# Editing a nanobody against a flavin reductase like protein

The target was a flavin reductase like domain-containing protein from Candidatus Woesearchaeota.

Target sequence: MSVVLTCRGNLKVFGVDKEKDLAVVVDFHSFASRNPLQYAVFLKKFSSAVDIIRNSNCFAINFAYIKGLPEEFDEFEKTECEKLDCPRLKGSDSWLECEVKHELDLGDYVLFVGSVLFES

Starting nanobody, numbered sequentially along the chain: EVQLVESGGGLVQAGGSLRLSCVASGIDIDKYSTAWYRQPPGNERDWVATIGRRAIKYADSVKGRFTVSRDNAKNTLYLQMNSLEPEDTATYYCWDIKHKIWGQGTLVTVSS

In silico complex, binder last:
């Protein structure tokens, strides 16, 4: 099972801000609280996903049974989150929709802790 | 200096309509996701709708009755509420997801 973060927001492409959907396979992640429900993800600090999430302040966590995914990818079969303006992986029945509650720079990783607004 | 100010609440009979406004200052509402929430008396805040740059989402309880729109020139978010029911009675808030700012709320009372 893979844990895939999806996000939507602006990213500079050739000096121009462009809205982009991005997916990232997450190596380090965990539930951070059960009441209220919160989810923690660690992203490499130079990942485009960090910049996108800083722009949007939200992300989705997809639990998928897909192997062979690249670490980061911008073309995928997608659909829309239930509450957030954020993509999710199409065909996944299991996902979380998160608003960023905490962000912490940790050296080569950035921690995002999200408040879970929707649990599939 | 970032502020959201809701207005347009009031007393309305069931089946009626109201339009709420959320005027933003210090931020551009067309750049970020903004949401409407409501808090029924004695209850927690419930999500109503989100308007982002690309998508608009509604809670199941309001789909087909409520419409969110945005006037970028006025930096104002609207919530058009039609076919109101007594269960829609609540204080309505707008929420800026990026800056984590609530408005002060506007009360809607729907009488039967």
């Amino acid at each position: 099972m893979s844990v895939v973060l999806t996000c939507r927001g602006n990213l500079k492409v050739f000096g121009v801000d462009k809205e982009k959907d991005l997916a990232v396979v997450v190596d380090f992640h965990s539930f951070a609280s059960r009441n209220p429900l919160q989810y923690a993800v660690f992203l490499k600090k130079f990942s485009s996903a960090v910049d996108i999430i800083r722009n949007s302040n939200c992300f989705a966590i997809n639990f998928a049974y897909i192997k062979g995914l690249p670490e980061e990818f911008d073309e995928f079969e997608k659909t829309e989150c239930e509450k957030l303006d954020c993509p999710r992986l199409k065909g996944s029945d299991s996902w979380l929709e998160c608003e960023v509650k905490h962000e912490l720079d940790l050296g080569d990783y950035v921690l995002f802790v999200g408040s879970v607004l929707f649990e599939s | 200096e970032v502020q959201l100010v809701e207005s347009g609440g009031g007393l309305v009979q069931a089946g009626g309509s109201l339009r709420l406004s959320c005027v933003a200052s210090g931020i551009d509402i067309d750049k970020y996701s903004t949401a409407w929430y409501r808090q029924p008396p004695g209850n927690e805040r419930d999500w109503v709708a989100t308007i982002g740059r690309r998508a608009i989402k509604y809670a199941d309880s309001v789909k087909g009755r409520f419409t969110v729109s945005r006037d970028n020139a006025k930096n104002t978010l609207y919530l058009q509420m039609n076919s109101l029911e007594p269960e829609d009675t609540a204080t309505y808030y707008c929420w800026d997801i990026k800056h984590k700012i609530w408005g002060q709320g506007t009360l809607v009372t729907v009488s039967s």

All structures and changes in binding were predicted by computer, and none was measured in the lab.

## CDR1 and CDR2 around target D85

For the variant with S to T at position 33, the predicted strength of binding shrank sharply. Binder S33, in CDR1, had only grazed target D85, and with threonine the nanobody could not be placed reliably. The extra methyl may have crowded the loop, but so faint a contact did not explain the loss.

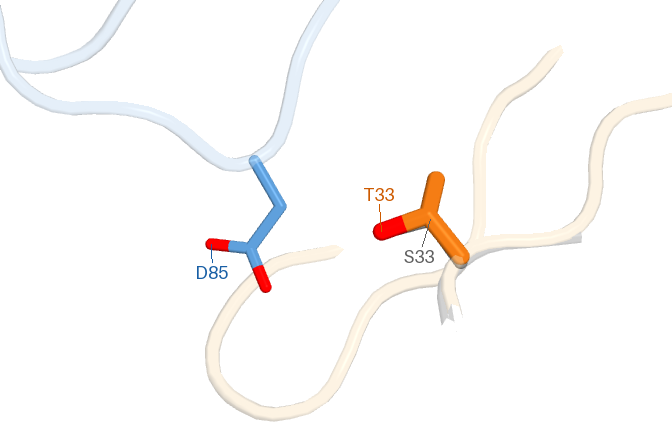
S to T at position 33 near target D85, with the old side chain gray, the new one orange and target residues blue. Only one of the repeated predictions is pictured each time, with dashes for its possible hydrogen bonds; the description keeps to bonds found in a majority of the models.

With T to N at position 50 and A to E at position 55 present, the binder's modeled hold loosened greatly. In CDR2, T50 had hydrogen-bonded to the backbone of target K83, while A55 had rested against target D85 and bonded to it through its own backbone. No dependable complex emerged. Glutamate could have repelled D85, though neither edit was tested alone.

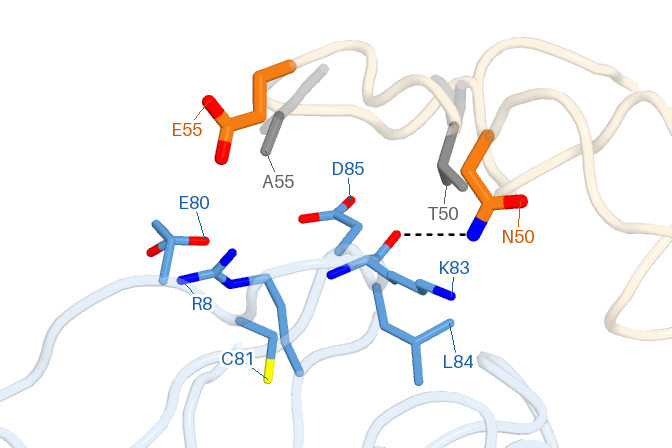
T to N at position 50 and A to E at position 55, near target R8, K83 and D85.

Combining Y to F at position 32 with R to Y at position 53 weakened predicted binding. Either ring at binder position 32 merely brushed target N55. Binder Y53 kept the backbone hydrogen bond to target D85, but traded arginine's salt bridge with target E19 for packing against R8, G9, E19 and D85. Binder K98 also lost its bond to the backbone of target R54 and leaned on N55, leaving several possible causes.

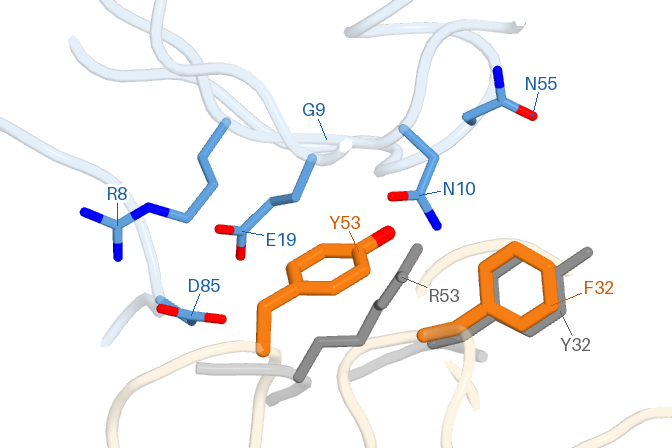
Y to F at position 32 and R to Y at position 53, near target R8, E19, N55 and D85.

## CDR2 and CDR3 facing target D85 and E99

G to A at position 52, together with I to N at position 97, was predicted to strongly disfavor complex formation. Binder G52 had lightly touched target D85. In CDR3, I97 had packed against target E99 and made a backbone hydrogen bond to target N57. The variant had no convincing placement, perhaps from crowding at 52 or lost nonpolar packing at 97.

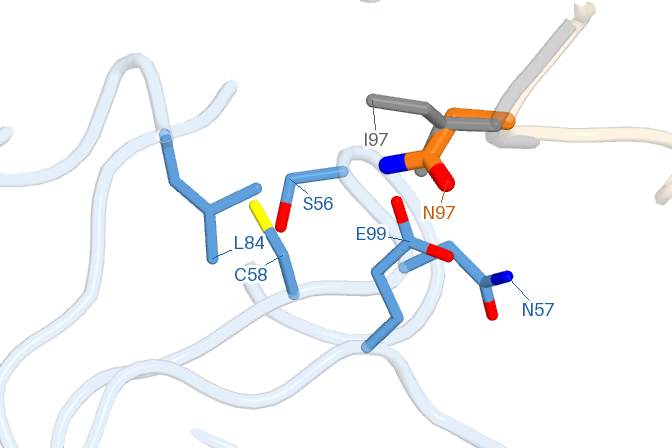
I to N at position 97, overlaid on the earlier design's pose, near target N57, L84 and E99.

Looking at R to K at position 53 plus I to D at position 97, the computed verdict was very unfavorable. No reliable binding arrangement remained. Lysine could in principle have preserved the salt bridge to target E19, whereas aspartate put a negative charge where isoleucine had met target E99. That made aspartate the likelier cause, although the pair could not prove it.

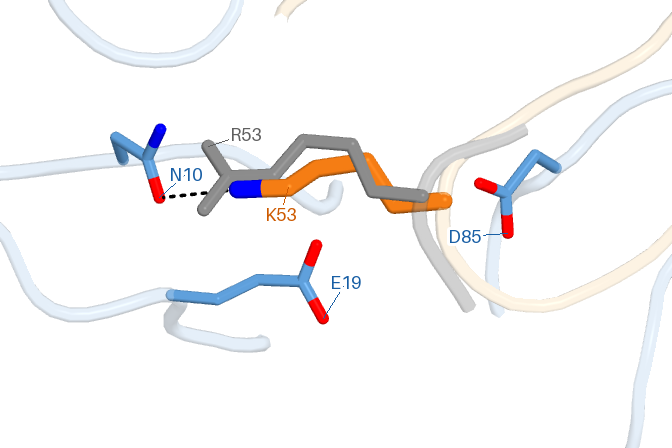
R to K at position 53, near target N10, E19 and D85.

When G to P at position 52 and A to K at position 55 were modeled, the complex was greatly destabilized. Both original residues had sat by target D85, and the variant found no clear docking position. Proline may have forbidden a loop shape that glycine allowed, but its effect was not separated from lysine's. The starting design was still the running best.

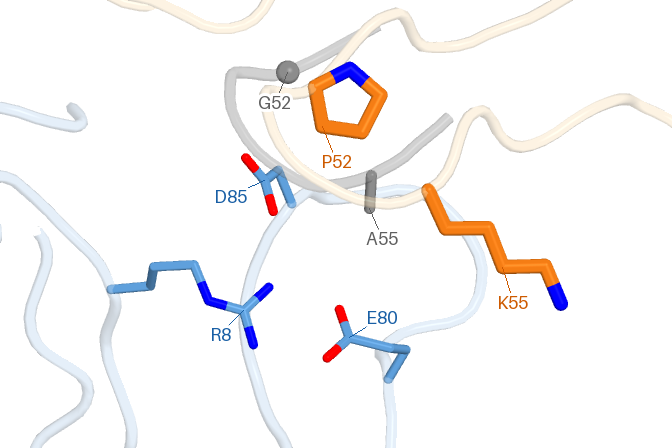
G to P at position 52 and A to K at position 55, near target R8, E80 and D85.

## CDR1 and CDR3 by target N55, N57 and K101

For the variant with D to S at position 30 and K to R at position 100, predicted binding strength grew. Binder position 30 had no lasting target contact before or after. Binder K100 had hydrogen-bonded to the backbones of target V100 and K101; R100 kept the V100 bond and packed against K101. Arginine's broad, flat end may have suited this strand, though the edits could not be credited separately. Both were carried forward.

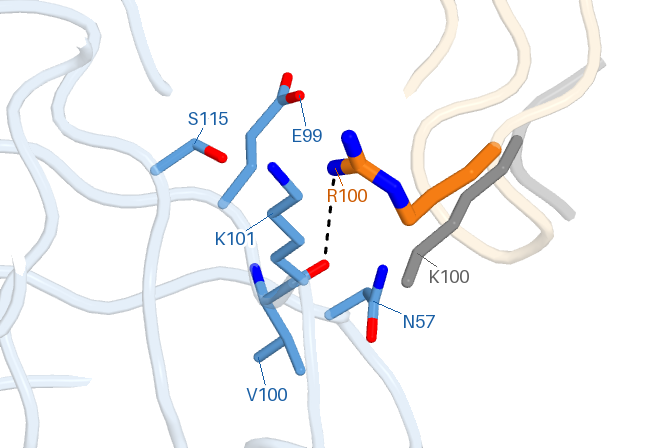
K to R at position 100, near target E99, V100 and K101.

Once Y to H at position 32 was present, the predicted hold on the target loosened relative to the new running best. Histidine gained a hydrogen bond to the backbone of target N55, which tyrosine had hardly reached, but binder K98 lost its bond to the backbone of target R54. That loss had also accompanied F32, suggesting that tyrosine helped position CDR3.

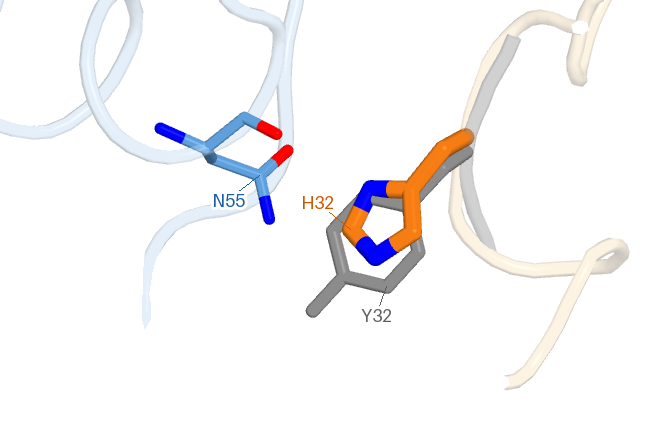
Y to H at position 32, beside target N55.

I to S at position 97 severely weakened computed binding. Binder I97 had lain against target N57 and E99, and with serine no trustworthy complex formed. Serine retained the backbone atoms needed to bond to N57, so the missing nonpolar bulk seemed the better explanation.

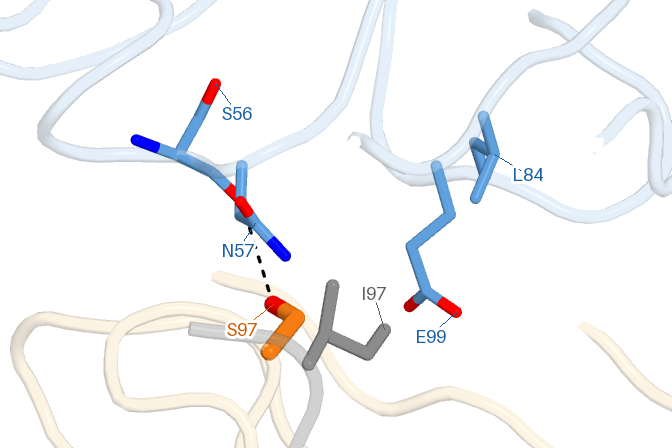
I to S at position 97, near target S56, N57, L84 and E99.

## The loops at target E19, N57 and D85

R to V at position 53 was predicted to favor complex formation. Valine gave up the salt bridge to target E19, packed against that residue instead, and kept the backbone bond to target D85. Binder A55 regained its backbone bond to D85, and binder K57 settled against target L84. A compact side chain may have seated CDR2 better, and the salt bridge was evidently dispensable. V53 joined the running best.

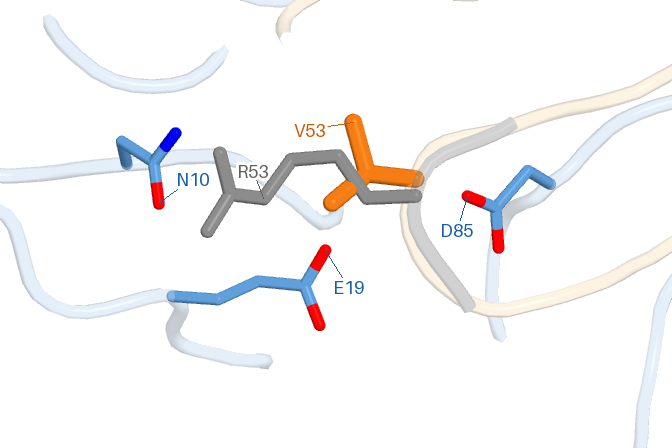
R to V at position 53, near target N10, E19 and D85.

For I to P at position 97, the predicted binding verdict was strongly unfavorable. The backbone bond to target N57 survived, but packing against target N57 and E99 disappeared, as did binder K98's backbone bond to N57. Binder K57 exchanged its packing against target E82 and L84 for a bond to the L84 backbone. Proline's ring probably filled the space poorly and constrained CDR3.

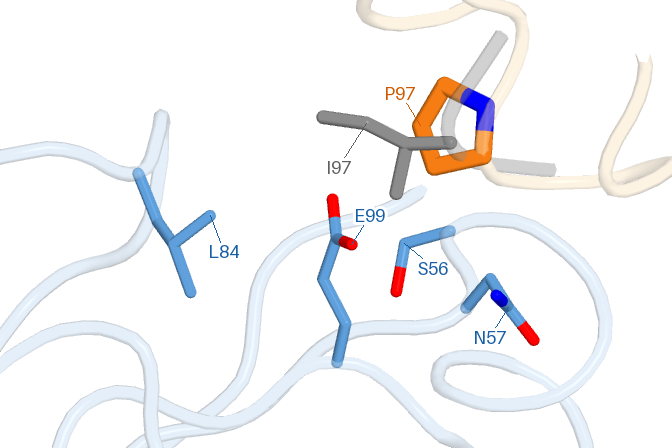
I to P at position 97, near target S56, N57, L84 and E99.

When A to R at position 55 was modeled, the complex was greatly stabilized. Alanine had contacted only target D85, whereas arginine formed salt bridges with target E19 and D85 and packed against D85 and R8, despite R8's like charge. Binder R54 left target R8, and binder V53 lost its backbone bond to D85. Meanwhile, binder K57 added packing against target E80 and a bond to the L84 backbone. Bridging the acidic residues plausibly outweighed the costs, and R55 was carried forward.

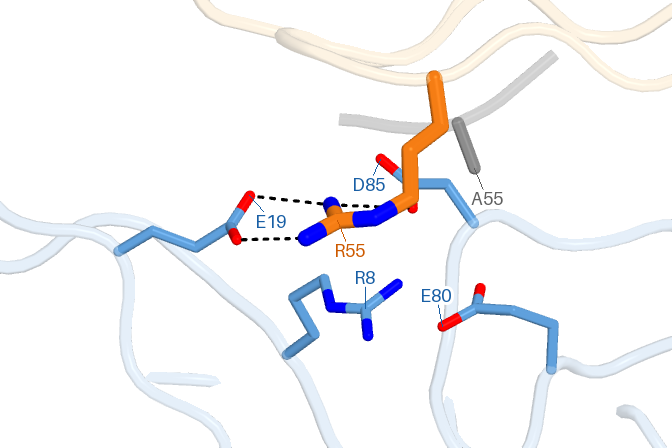
A to R at position 55, near target R8, E19, E80 and D85.

## Target E80 to D85 and the neighboring surface

For the variant with T to V at position 50, predicted binding strength persisted at about the same level. Valine lacked the hydroxyl for bonding to the backbone of target K83 and only skimmed K83, L84 and D85. Because it resembles threonine in shape, fit may have mattered more than that bond. The running best kept T50.

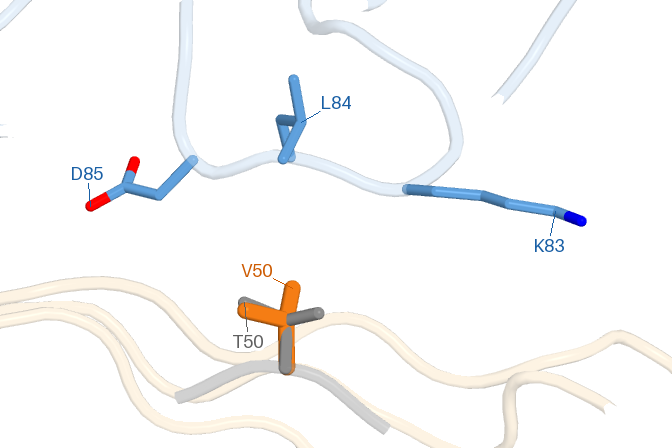
T to V at position 50, near target K83, L84 and D85.

With Y to R at position 32 and V to P at position 53 in place, the computed hold loosened drastically. Binder Y32 had been in only marginal contact with target N55, as had V53 with target N10 and D85, yet the variant could not be docked convincingly. Those contacts offered little explanation, and either edit might have disturbed its loop.

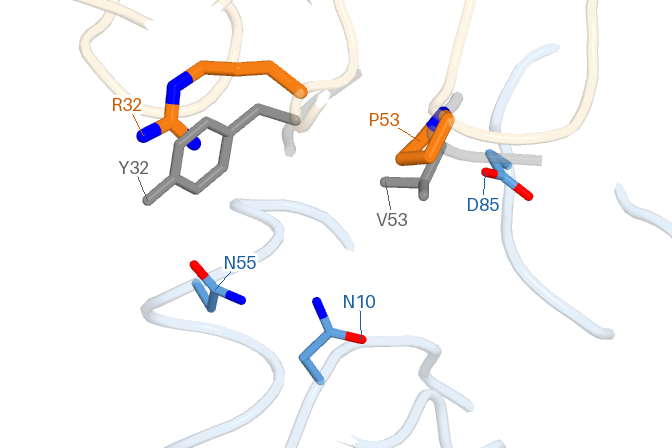
Y to R at position 32 and V to P at position 53, near target N10, N55 and D85.

K to R at position 57 greatly weakened predicted binding. Binder K57 had formed a salt bridge with target E80, packed against E80 and L84, and hydrogen-bonded to the backbones of C81 and L84. Arginine preserved the charge but yielded no credible complex, suggesting that this site fitted lysine's small ammonium tip and not a wider group.

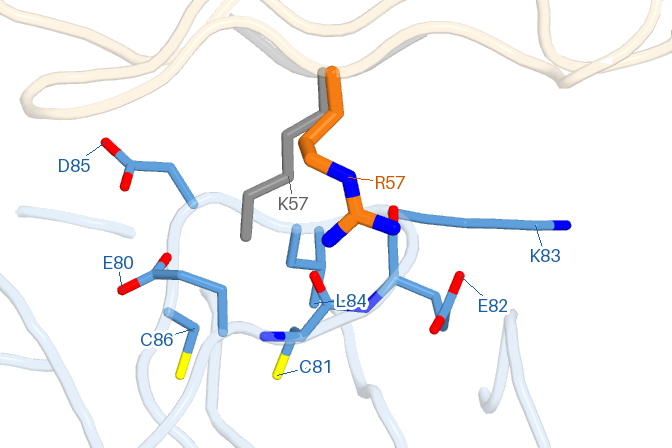
K to R at position 57, overlaid on the earlier design's pose, near target E80 through C86.

T to D at position 50 was computed to heavily disfavor complex formation. Threonine had bonded to the backbone of target K83, and with aspartate the binder's placement became uncertain. Since valine had managed without that bond, the trouble more likely came from a negative charge near target D85 or from losing the beta-branched shape.

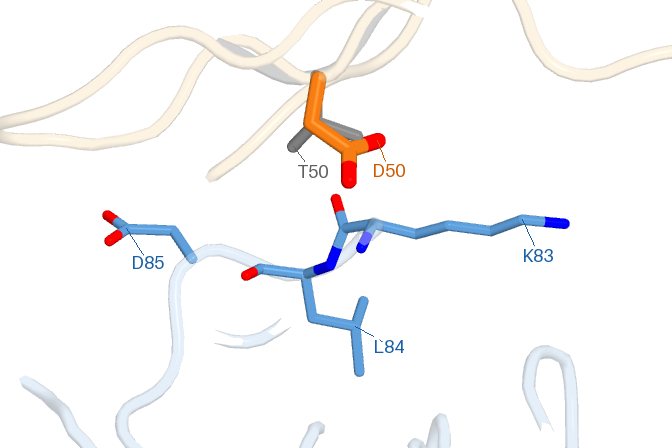
T to D at position 50, overlaid on the earlier design's pose, near target K83, L84 and D85.

Looking at I to L at position 97, the modeled binding verdict was unfavorable. Leucine kept both the backbone bond to target N57 and the packing against target E99, so the contacts did not account for the decline. Isoleucine's branching may simply have fitted better.

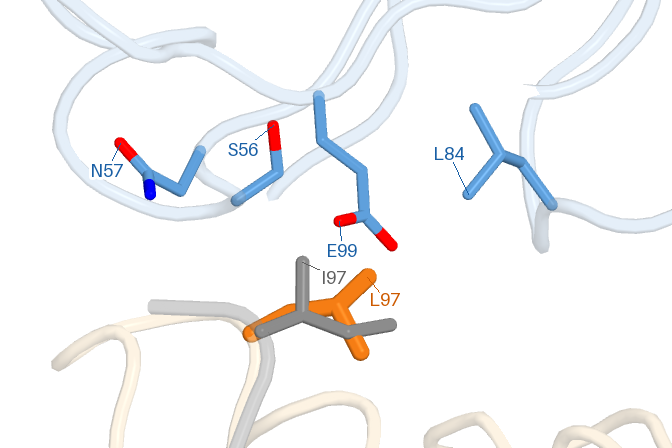
I to L at position 97, near target S56, N57, L84 and E99.

When G to D at position 52 was modeled, the complex was severely destabilized. Binder G52 had just reached target D85, and aspartate left no well-defined binding mode. Charge repulsion was plausible, but the alanine and proline variants, each carrying another edit, had also fared badly. The position may have needed glycine's small size or flexibility.

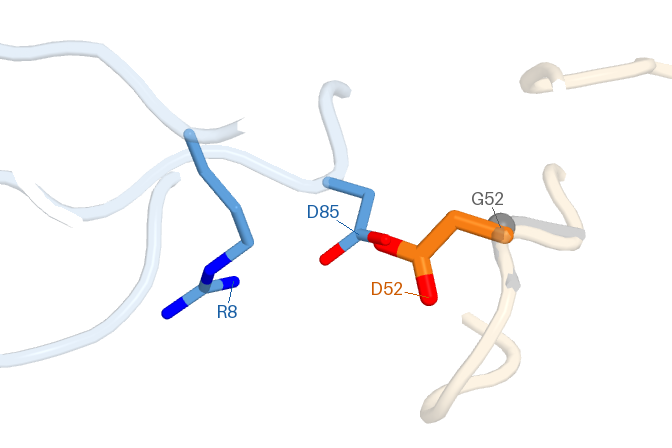
G to D at position 52, overlaid on the earlier design's pose, near target R8 and D85.

## The whole interface

The best design overall combined D to S at position 30, R to V at position 53, A to R at position 55 and K to R at position 100. It was predicted to bind far better than the start, with a confidently modeled interface.

Final sequence: EVQLVESGGGLVQAGGSLRLSCVASGIDISKYSTAWYRQPPGNERDWVATIGVRRIKYADSVKGRFTVSRDNAKNTLYLQMNSLEPEDTATYYCWDIKHRIWGQGTLVTVSS

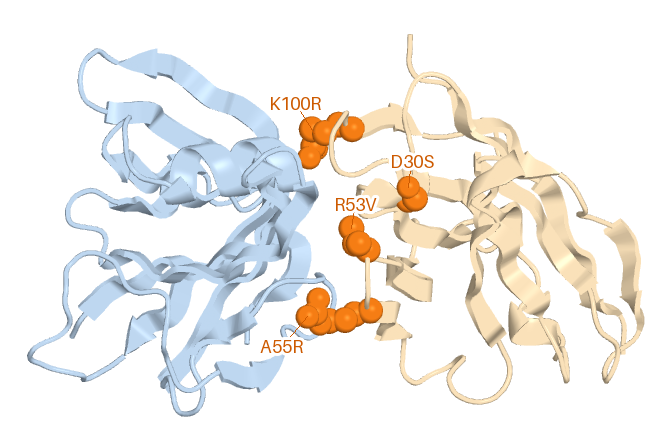
The final complex, with the target pale blue, the binder pale orange and side chains that differ from the start as orange spheres.

The predictions favored well-placed positive charges facing the target's acidic residues: binder R55 at target E19 and D85, binder R54 at E19, and specifically lysine at binder position 57 for E80. Binder K31 paired with target D17, W47 packed against target K83, W95 bonded to target E99, and K98 bonded to target R54 and N57, though alternatives to these and to binder R54 went untested. Binder R100 was favored only as part of a pair with S30.

Elsewhere on the binder, the predictions favored isoleucine at 97, glycine at 52, compact valine at 53, threonine or valine at 50, and the original Y32 and S33. They argued against acidic residues near target D85 or E99, against proline in these loops, and against assuming that a conservative edit or an added hydrogen bond would be harmless.